The binder covers a largely helical surface of a bacterial recombinase family protein, where charged side chains lie beside an exposed hydrophobic patch. It is an antibody Fv, with residues numbered sequentially along each chain. All structures and outcomes here are computed, so read every effect on binding as a prediction.

Target sequence: MADTKSSRVIGYACEDEEIALQVDALRNEGVSIIYMEKNDDLDLRPELDRCLASLTDGDTLIVYGIDRIAKSVRDFITVAVMASGLGASIRSLTQPVDTSGPAGALLVKVLKEVVALEERTLNGPLTERAVS

Starting design: VH: DVQLQESGPSLVKPSQTLSLTCSVTGDSLLVNSLSWIRKFPGNRLEYMGYVRGDGSAYYNPSLKSRISITRDTSKNQYYLDLNSVTTEDTATYYCANFAGEYWGQGTLVTVSA VL: DIVLTQSPATLSVTPGNSVSLSCRASQSIGRELHWYQQKSHESPRLLIKFASTLQSGIPSRFSGSGSGTDFTLSINSVETEDFGMYFCQQMREMPLTFGGGTKLEIK

The two are predicted to dock like this:
């Protein structure tokens, strides 16, 4: 069966003190391109935004660790859900995180529910004080 | 299945602040970074800047001291504030996700005395 | 800032014929160029990501090619729904910039 999905394998890395480890590990995975965040851009991360903007159905984004792609739990969940919505997957080389396949789809669904719970407890109308 | 919609005044006086809101509905987690873009009369498009989900923002240097882009996570809303406007700021203003996959309908803002 | 020059400014075509729209960058941007369509009274619609990647829901008569400084959007067998404005956008460096547009109109 012919499949028109993309098959790109893309890397994202940060110019931190472990840049050589990240690049070596990503190259061993056969990535077609590495989006590399400059040290002075680690706060805004425009290369991450450009990387995510390039994703399409069938792509795999590989990172050395989830701490290179996210600054917080919510940040990671947002990136993972967004990539999944585009038909792309995210895989970490140093944690058991992979959003591809049936197990990955379940992981993404769980992450969406975790974010929804967080929003109800911190930001939603359910934080109204109970006075009765 | 993400919808973006701009709202705010259609008329602003020179020297005042233009304030616009972008409301995100539907699967809002698909919008991690939100951009503001404007289209001048004559079809020239200008990228104004964006804000990431963590609150960090980039501003076009052409606007740098006049622009602020912020967000409110509890409302799934994003805000544009452009200070000290002149008639040259008359444009149709759009919000869009960074990748350009989802755009609001656009809102025309006229700056006139 | 990276300047994108689109040509021609206006392109008149009879439906059924094929056309090519040009976008030229003032410096190399690799393949980091998007194409948008904007019809009257509508917001822009993303057609092509990264020079050649056709977006979901966009008809296969649209295609993109090029790298470096010269990019082309091709429409094979133009249909009446294709008339409107076309913009290119570079994603290589901030600030992101757009081309001046090409108007595709009925001949």
């Amino acid at each position: 069966m012919a499949d028109t999905k993309s098959s790109r394998v893309i890397g994202y890395a940060c110019e931190d003190e472990e840049i050589a480890l990240q690049v070596d590990a990503l190259r061993n995975e056969g990535v077609s391109i590495i989006y590399m965040e400059k040290n002075d851009d680690l706060d805004l991360r425009p290369e991450l935004d450009r990387c995510l903007a390039s994703l399409t159905d069938g792509d795999t984004l590989i990172v050395y660790g989830i701490d290179r792609i996210a600054k917080s739990v919510r940040d990671f969940i947002t990136v993972a859900v967004m990539a999944s919505g585009l038909g792309a997957s995210i895989r970490s080389l140093t944690q058991p995180v992979d959003t591809s396949g049936p197990a990955g789809a379940l992981l993404v669904k769980v992450l969406k529910e975790v974010v929804a719970l967080e929003e109800r407890t911190l930001n939603g109308p359910l934080t109204e004080r109970a006075v009765s | 299945d993400v919808q973006l919609q701009e709202s705010g005044p259609s008329l602003v006086k020179p020297s005042q602040t233009l304030s616009l809101t972008c409301s995100v509905t539907g699967d809002s987690l698909l919008v991690n970074s939100l951009s503001w873009i404007r289209k001048f009369p004559g079809n020239r498009l200008e990228y104004m800047g964006y804000v990431r989900g963590d609150g960090s923002a980039y501003y076009n240097p052409s606007l740098k001291s006049r622009i602020s882009i912020t967000r409110d996570t509890s409302k799934n809303q994003y805000y544009l504030d452009l200070n000290s406007v002149t008639t040259e700021d008359t444009a149709t203003y759009y919000c869009a996700n960074f990748a350009g996959e989802y755009w609001g309908q656009g809102t025309l803002v006229t700056v006139s005395a | 800032d990276i300047v994108l020059t689109q040509s021609p400014a206006t392109l008149s075509v009879t439906p059924g014929n094929s056309v090519s729209l040009s976008c030229r960058a003032s410096q190399s941007i690799g393949r980091e160029l998007h194409w948008y369509q904007q019809k009257s009274h509508e917001s822009p619609r993303l057609l092509i990501k990264f020079a050649s990647t056709l977006q979901s829901g966009i008809p296969s008569r649209f295609s993109g090619s090029g790298s470096g400084t010269d990019f082309t959007l091709s429409i094979n067998s133009v249909e009446t729904e294709d008339f409107g404005m076309y913009f290119c956008q570079q994603m290589r460096e901030m600030p992101l910039t757009f081309g001046g547009g090409t108007k595709l109109e009925i001949k």

At the start, the heavy-chain loops cover target L44, D49 and the patch around V81 and M82, while the light-chain loops meet target R50 and the stretch from A53 to T56.

## Design 1: heavy-chain 98

Q: Is heavy-chain F98->S a gain-of-affinity mutation?

A: No, predicted affinity falls sharply. In CDR-H3, F98 rests against target D49, R50 and A53. Serine is too small to cover that stretch of helix, which may leave a gap, but the mutant yields no reliable model of the complex to check. The starting design remains the running best.

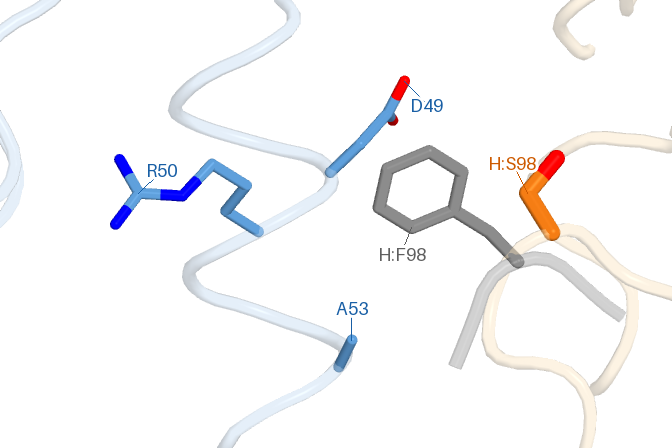
Heavy-chain F98->S near target D49, R50 and A53, with the old side chain gray, the new one orange and target residues blue. In every panel, a dashed line is a polar contact in that particular model; the text counts only contacts that most of the models share.

## Design 2: heavy-chain 32 and 50

Q: Do heavy-chain N32->Y and Y50->R weaken or strengthen binding?

A: They strengthen predicted binding, and this becomes the running best. In CDR-H1, N32 touches only target T78 and M82. Tyrosine also reaches L52 and V79 and hydrogen-bonds to D75. In CDR-H2, R50 replaces a hydrogen bond to target D49 with a salt bridge, and bonds to the backbone of target L44. Both changes suit their surroundings, though this design cannot divide the credit.

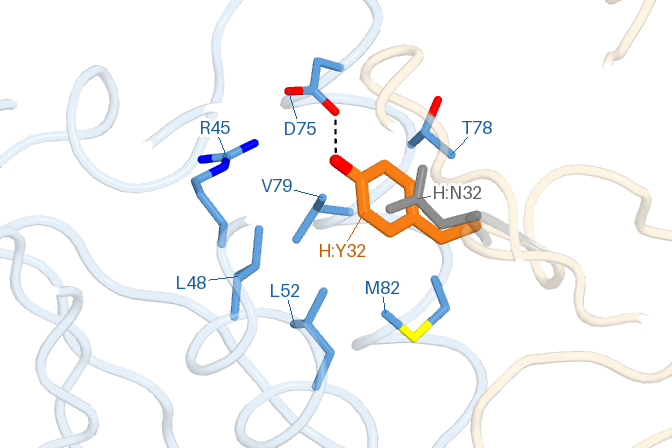
Heavy-chain N32->Y with target L52, D75, T78, V79 and M82.

## Design 3: heavy-chain 54

Q: Does heavy-chain D54->N disrupt association with the target?

A: Yes, predicted association suffers badly, and the mutation is dropped. In CDR-H2, D54 forms a salt bridge with target R45 and lies against K71. Asparagine, similar in size but neutral, merely grazes R45 and D75. Attraction to the basic residues apparently outweighs any repulsion from nearby target D75.

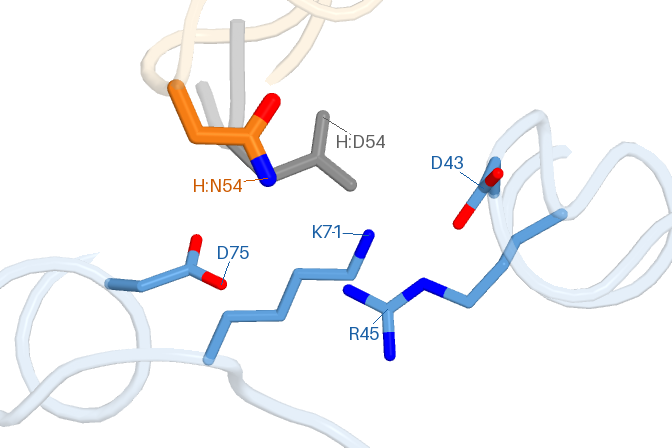
Heavy-chain D54->N among target R45, K71 and D75.

## Design 4: heavy-chain 98 and light-chain 54

Q: What is the verdict on heavy-chain F98->S with light-chain L54->I?

A: Detrimental to predicted binding, so design 2 stands. S98 gives up the phenylalanine's contacts with target D49 and A53, and neighboring heavy-chain A99 loses A53 too. Light-chain 54, in CDR-L2, goes from no lasting contact to brushing target T4. Thinner coverage around A53 is a plausible cause, although the mutations are not separated here.

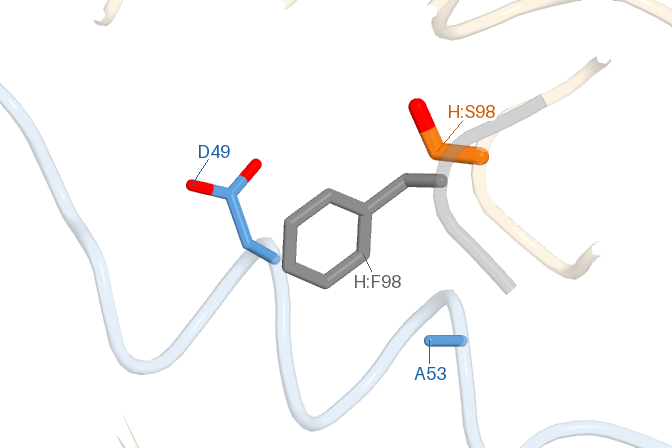
Heavy-chain F98->S beside target D49 and A53.

## Design 5: heavy-chain 56

Q: Does heavy-chain S56->K leave binding intact?

A: No, it impairs predicted binding and is set aside. In CDR-H2, S56 hydrogen-bonds to the backbone of target D43. Lysine trades that for a salt bridge with D43 and contact with L44. An exposed ion pair on a long, flexible side chain may be worth less than serine's short bond.

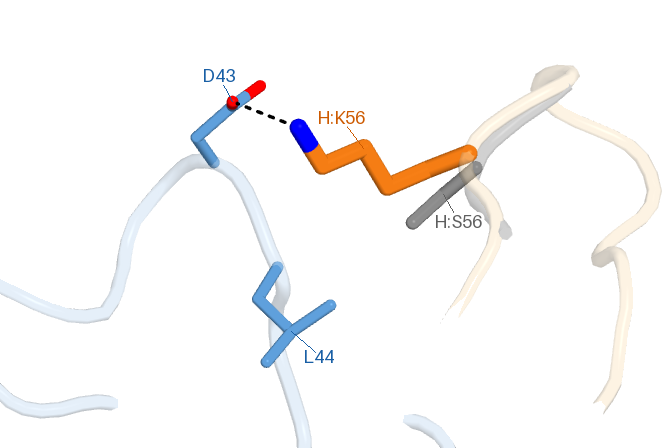
Heavy-chain S56->K next to target D43 and L44.

## Design 6: heavy-chain 32

Q: Does heavy-chain Y32->F raise affinity?

A: No, modelled affinity drops, so tyrosine stays. Phenylalanine still meets target L52, T78 and V79 and adds L48, but loses M82 and the hydrogen bond to D75. Only the hydroxyl is removed, which suggests that it anchors the ring at the polar edge of this hydrophobic patch.

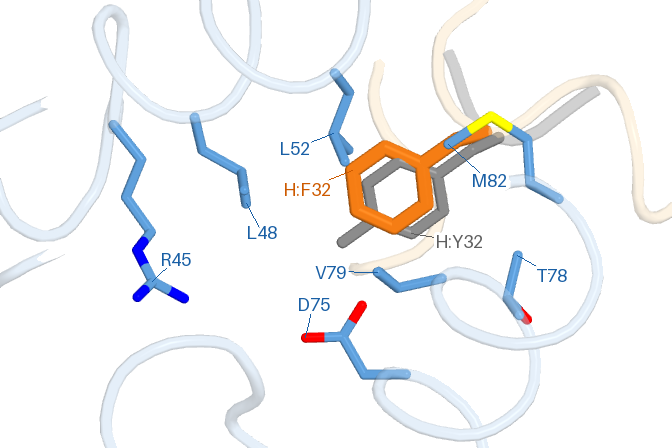
Heavy-chain Y32->F with target L48, L52, D75, T78, V79 and M82.

## Design 7: heavy-chain 56

Q: Does heavy-chain S56->R strengthen or weaken binding?

A: It greatly weakens predicted binding and is discarded. Arginine replaces the serine that bonds to the backbone of target D43, and no dependable binding geometry emerges, so contacts cannot explain the loss. As with lysine, a long, positive side chain seems unsuited here despite the nearby acid.

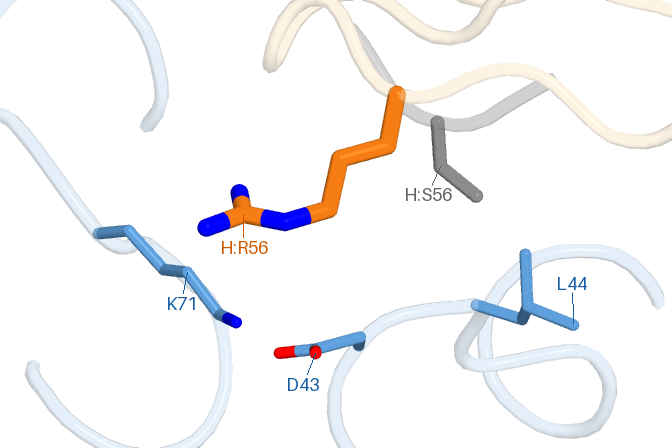
Heavy-chain S56->R near target D43, L44 and K71.

## Design 8: heavy-chain 32 and 50, light-chain 53

Q: Do heavy-chain Y32->N and R50->Y, with light-chain T53->S, disrupt association?

A: Yes, severely in the prediction, and none is kept. The heavy-chain mutations undo design 2: position 32 retreats to target T78 and M82, and position 50 exchanges its salt bridge with target D49 for a hydrogen bond. In CDR-L2, serine loses threonine's contact with target T56. The result fits the value of the tyrosine and arginine pair, though the light-chain mutation may contribute.

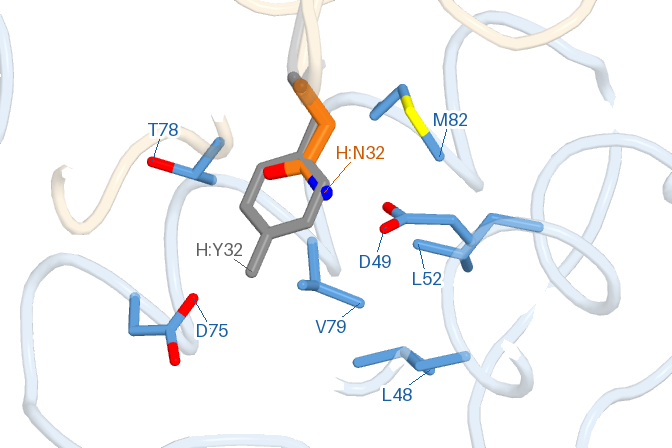
Heavy-chain Y32->N with target L52, D75, T78, V79 and M82.

## Design 9: heavy-chain 56

Q: How does heavy-chain S56->T fare?

A: It is predicted to be detrimental, and serine stays. Threonine retains a hydroxyl, yet touches target L44 instead of bonding to the D43 backbone. All three replacements are larger than serine, suggesting that this position needs a small side chain able to make that bond.

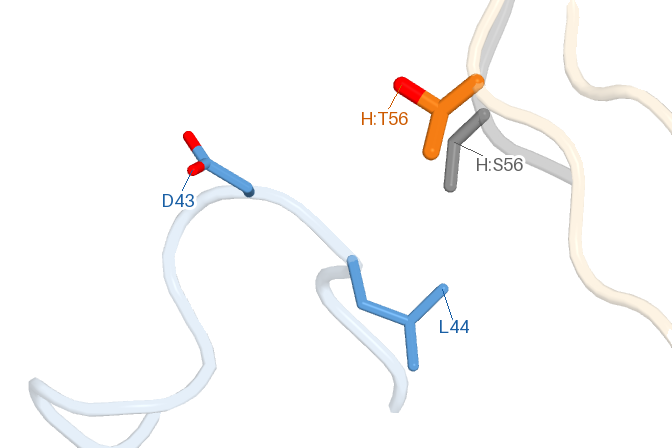
Heavy-chain S56->T beside target D43 and L44.

## Design 10: heavy-chain 98, light-chain 54 and 91

Q: Does binding survive heavy-chain F98->S with light-chain L54->I and M91->F?

A: Yes, predicted binding improves, and all three enter the running best. Neither S98 nor I54 holds a lasting target contact. In CDR-L3, however, M91 only skims target R50 and A53, whereas F91 sits against A53 and S54. Heavy-chain L30 also picks up target V81.

This differs from design 4 only by M91->F, so that mutation accounts for the turnaround. The likely lesson is that target A53 favors an aromatic neighbor, which either chain can supply.

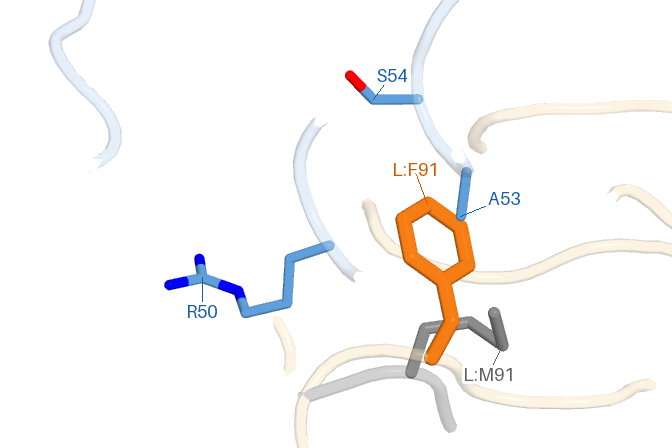
Light-chain M91->F with target R50, A53 and S54.

## Design 11: heavy-chain 30 and 54, light-chain 91

Q: Do heavy-chain L30->I and D54->P, with light-chain F91->Y, add affinity?

A: No, computed affinity falls steeply, and design 10 stands. In CDR-H1, position 30 shifts from target V81 to G85. P54 touches target D75 but forfeits the R45 salt bridge and the K71 contact, while Y91 still meets target A53 and S54. Design 3 makes the missing charge a likely culprit, though no mutation is isolated here.

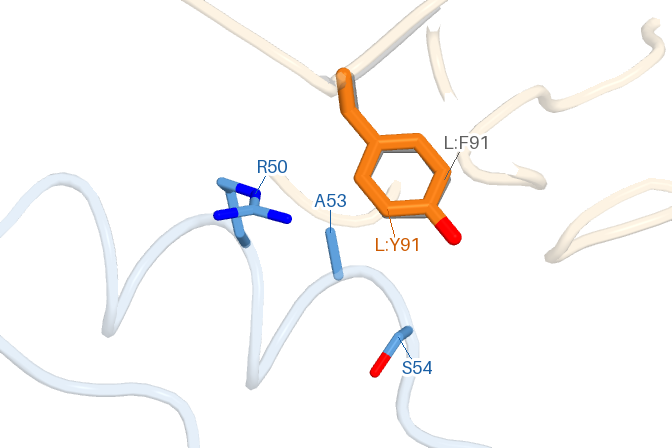
Light-chain F91->Y with target R50, A53 and S54.

## Design 12: heavy-chain 29, 32 and 54

Q: Do heavy-chain L29->V, Y32->H and D54->Q weaken or strengthen binding?

A: They weaken predicted binding drastically and are dropped. The mutations shorten the CDR-H1 leucine that meets target V81, K112 and V115, replace the tyrosine bonded to target D75, and remove the charge facing target R45. Each could hurt, but without a trustworthy model of the complex the cause remains unresolved.

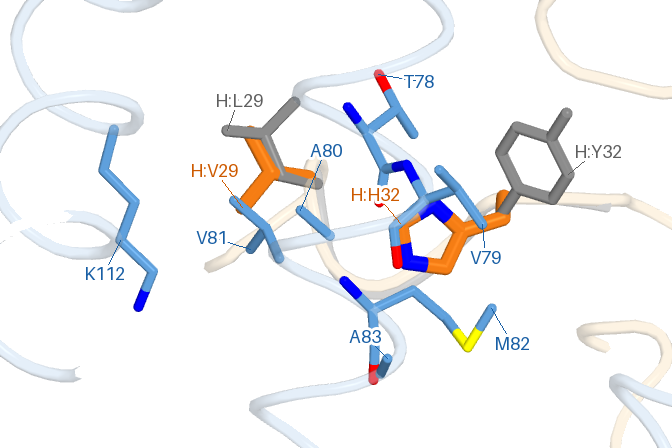
Heavy-chain Y32->H and L29->V, laid onto the earlier design's pose, near target T78, V79, V81, M82 and K112.

## Design 13: light-chain 50

Q: Does light-chain F50->N disturb association?

A: No, association is predicted to improve, giving a new running best. In CDR-L2, F50 simply leans on target S54. Asparagine keeps that contact and adds a hydrogen bond to the S54 backbone. Light-chain H34 and R92 also gain bonds to target A53 and R50, while light-chain T53 loses target T56. An amide probably suits the exposed backbone at this helix end better than a nonpolar ring does.

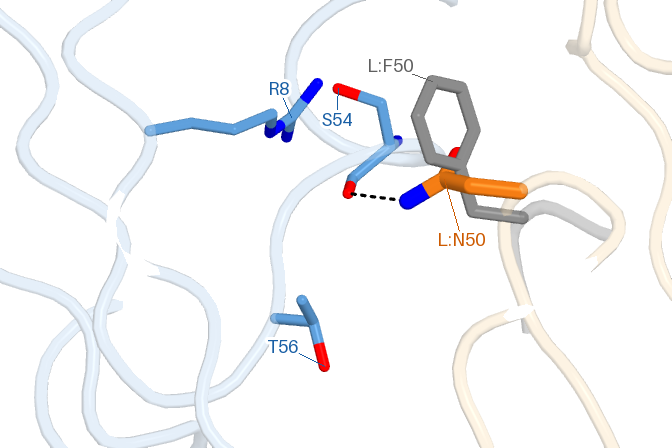
Light-chain F50->N near target R8, S54 and T56.

## Design 14: heavy-chain 30 and light-chain 32

Q: What is the verdict on heavy-chain L30->F with light-chain E32->P?

A: Strongly detrimental in the prediction, so neither is kept. F30 leaves target V81 for M82, G85 and L86. In CDR-L1, proline abolishes the salt bridge from E32 to target R50, and light-chain H34 loses its bond to target A53. Lost charge pairing or a distorted loop could explain the fall, but the bulkier F30 may share responsibility.

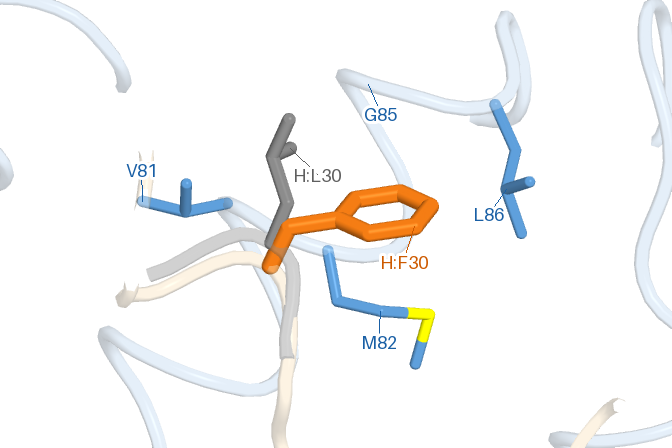
Heavy-chain L30->F with target V81, M82, G85 and L86.

## What this target wants

The best overall is design 13, predicted to bind far better than the start, with a confidently modelled interface. It carries heavy-chain N32->Y, Y50->R and F98->S, and light-chain F50->N, L54->I and M91->F.

Final design: VH: DVQLQESGPSLVKPSQTLSLTCSVTGDSLLVYSLSWIRKFPGNRLEYMGRVRGDGSAYYNPSLKSRISITRDTSKNQYYLDLNSVTTEDTATYYCANSAGEYWGQGTLVTVSA VL: DIVLTQSPATLSVTPGNSVSLSCRASQSIGRELHWYQQKSHESPRLLIKNASTIQSGIPSRFSGSGSGTDFTLSINSVETEDFGMYFCQQFREMPLTFGGGTKLEIK

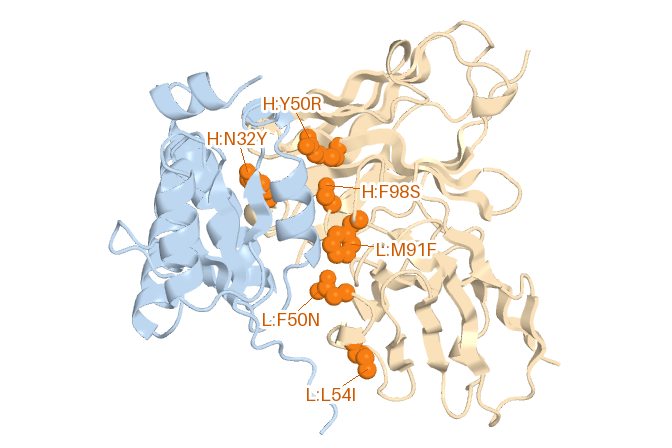
The final complex, with the target pale blue, the binder pale orange and side chains that differ from the start as orange spheres.

The predictions favor tyrosine at heavy-chain 32, covering target L52, T78, V79 and M82 while bonding to D75, with heavy-chain L29 and L30 against target V81. They favor an aromatic ring beside target A53, here light-chain F91, and small polar side chains facing exposed backbone: heavy-chain S56 at target D43 and light-chain N50 at target S54.

The favored design also matches charges. Heavy-chain D54 pairs with target R45, heavy-chain R50 and R52 with target D49, heavy-chain D27 with target K112, and light-chain E32 with target R50. Of these, only D54 is tested alone.

The predictions disfavor neutralizing heavy-chain D54, enlarging heavy-chain S56, stripping the hydroxyl from heavy-chain Y32, and removing heavy-chain F98 without another ring to cover target A53.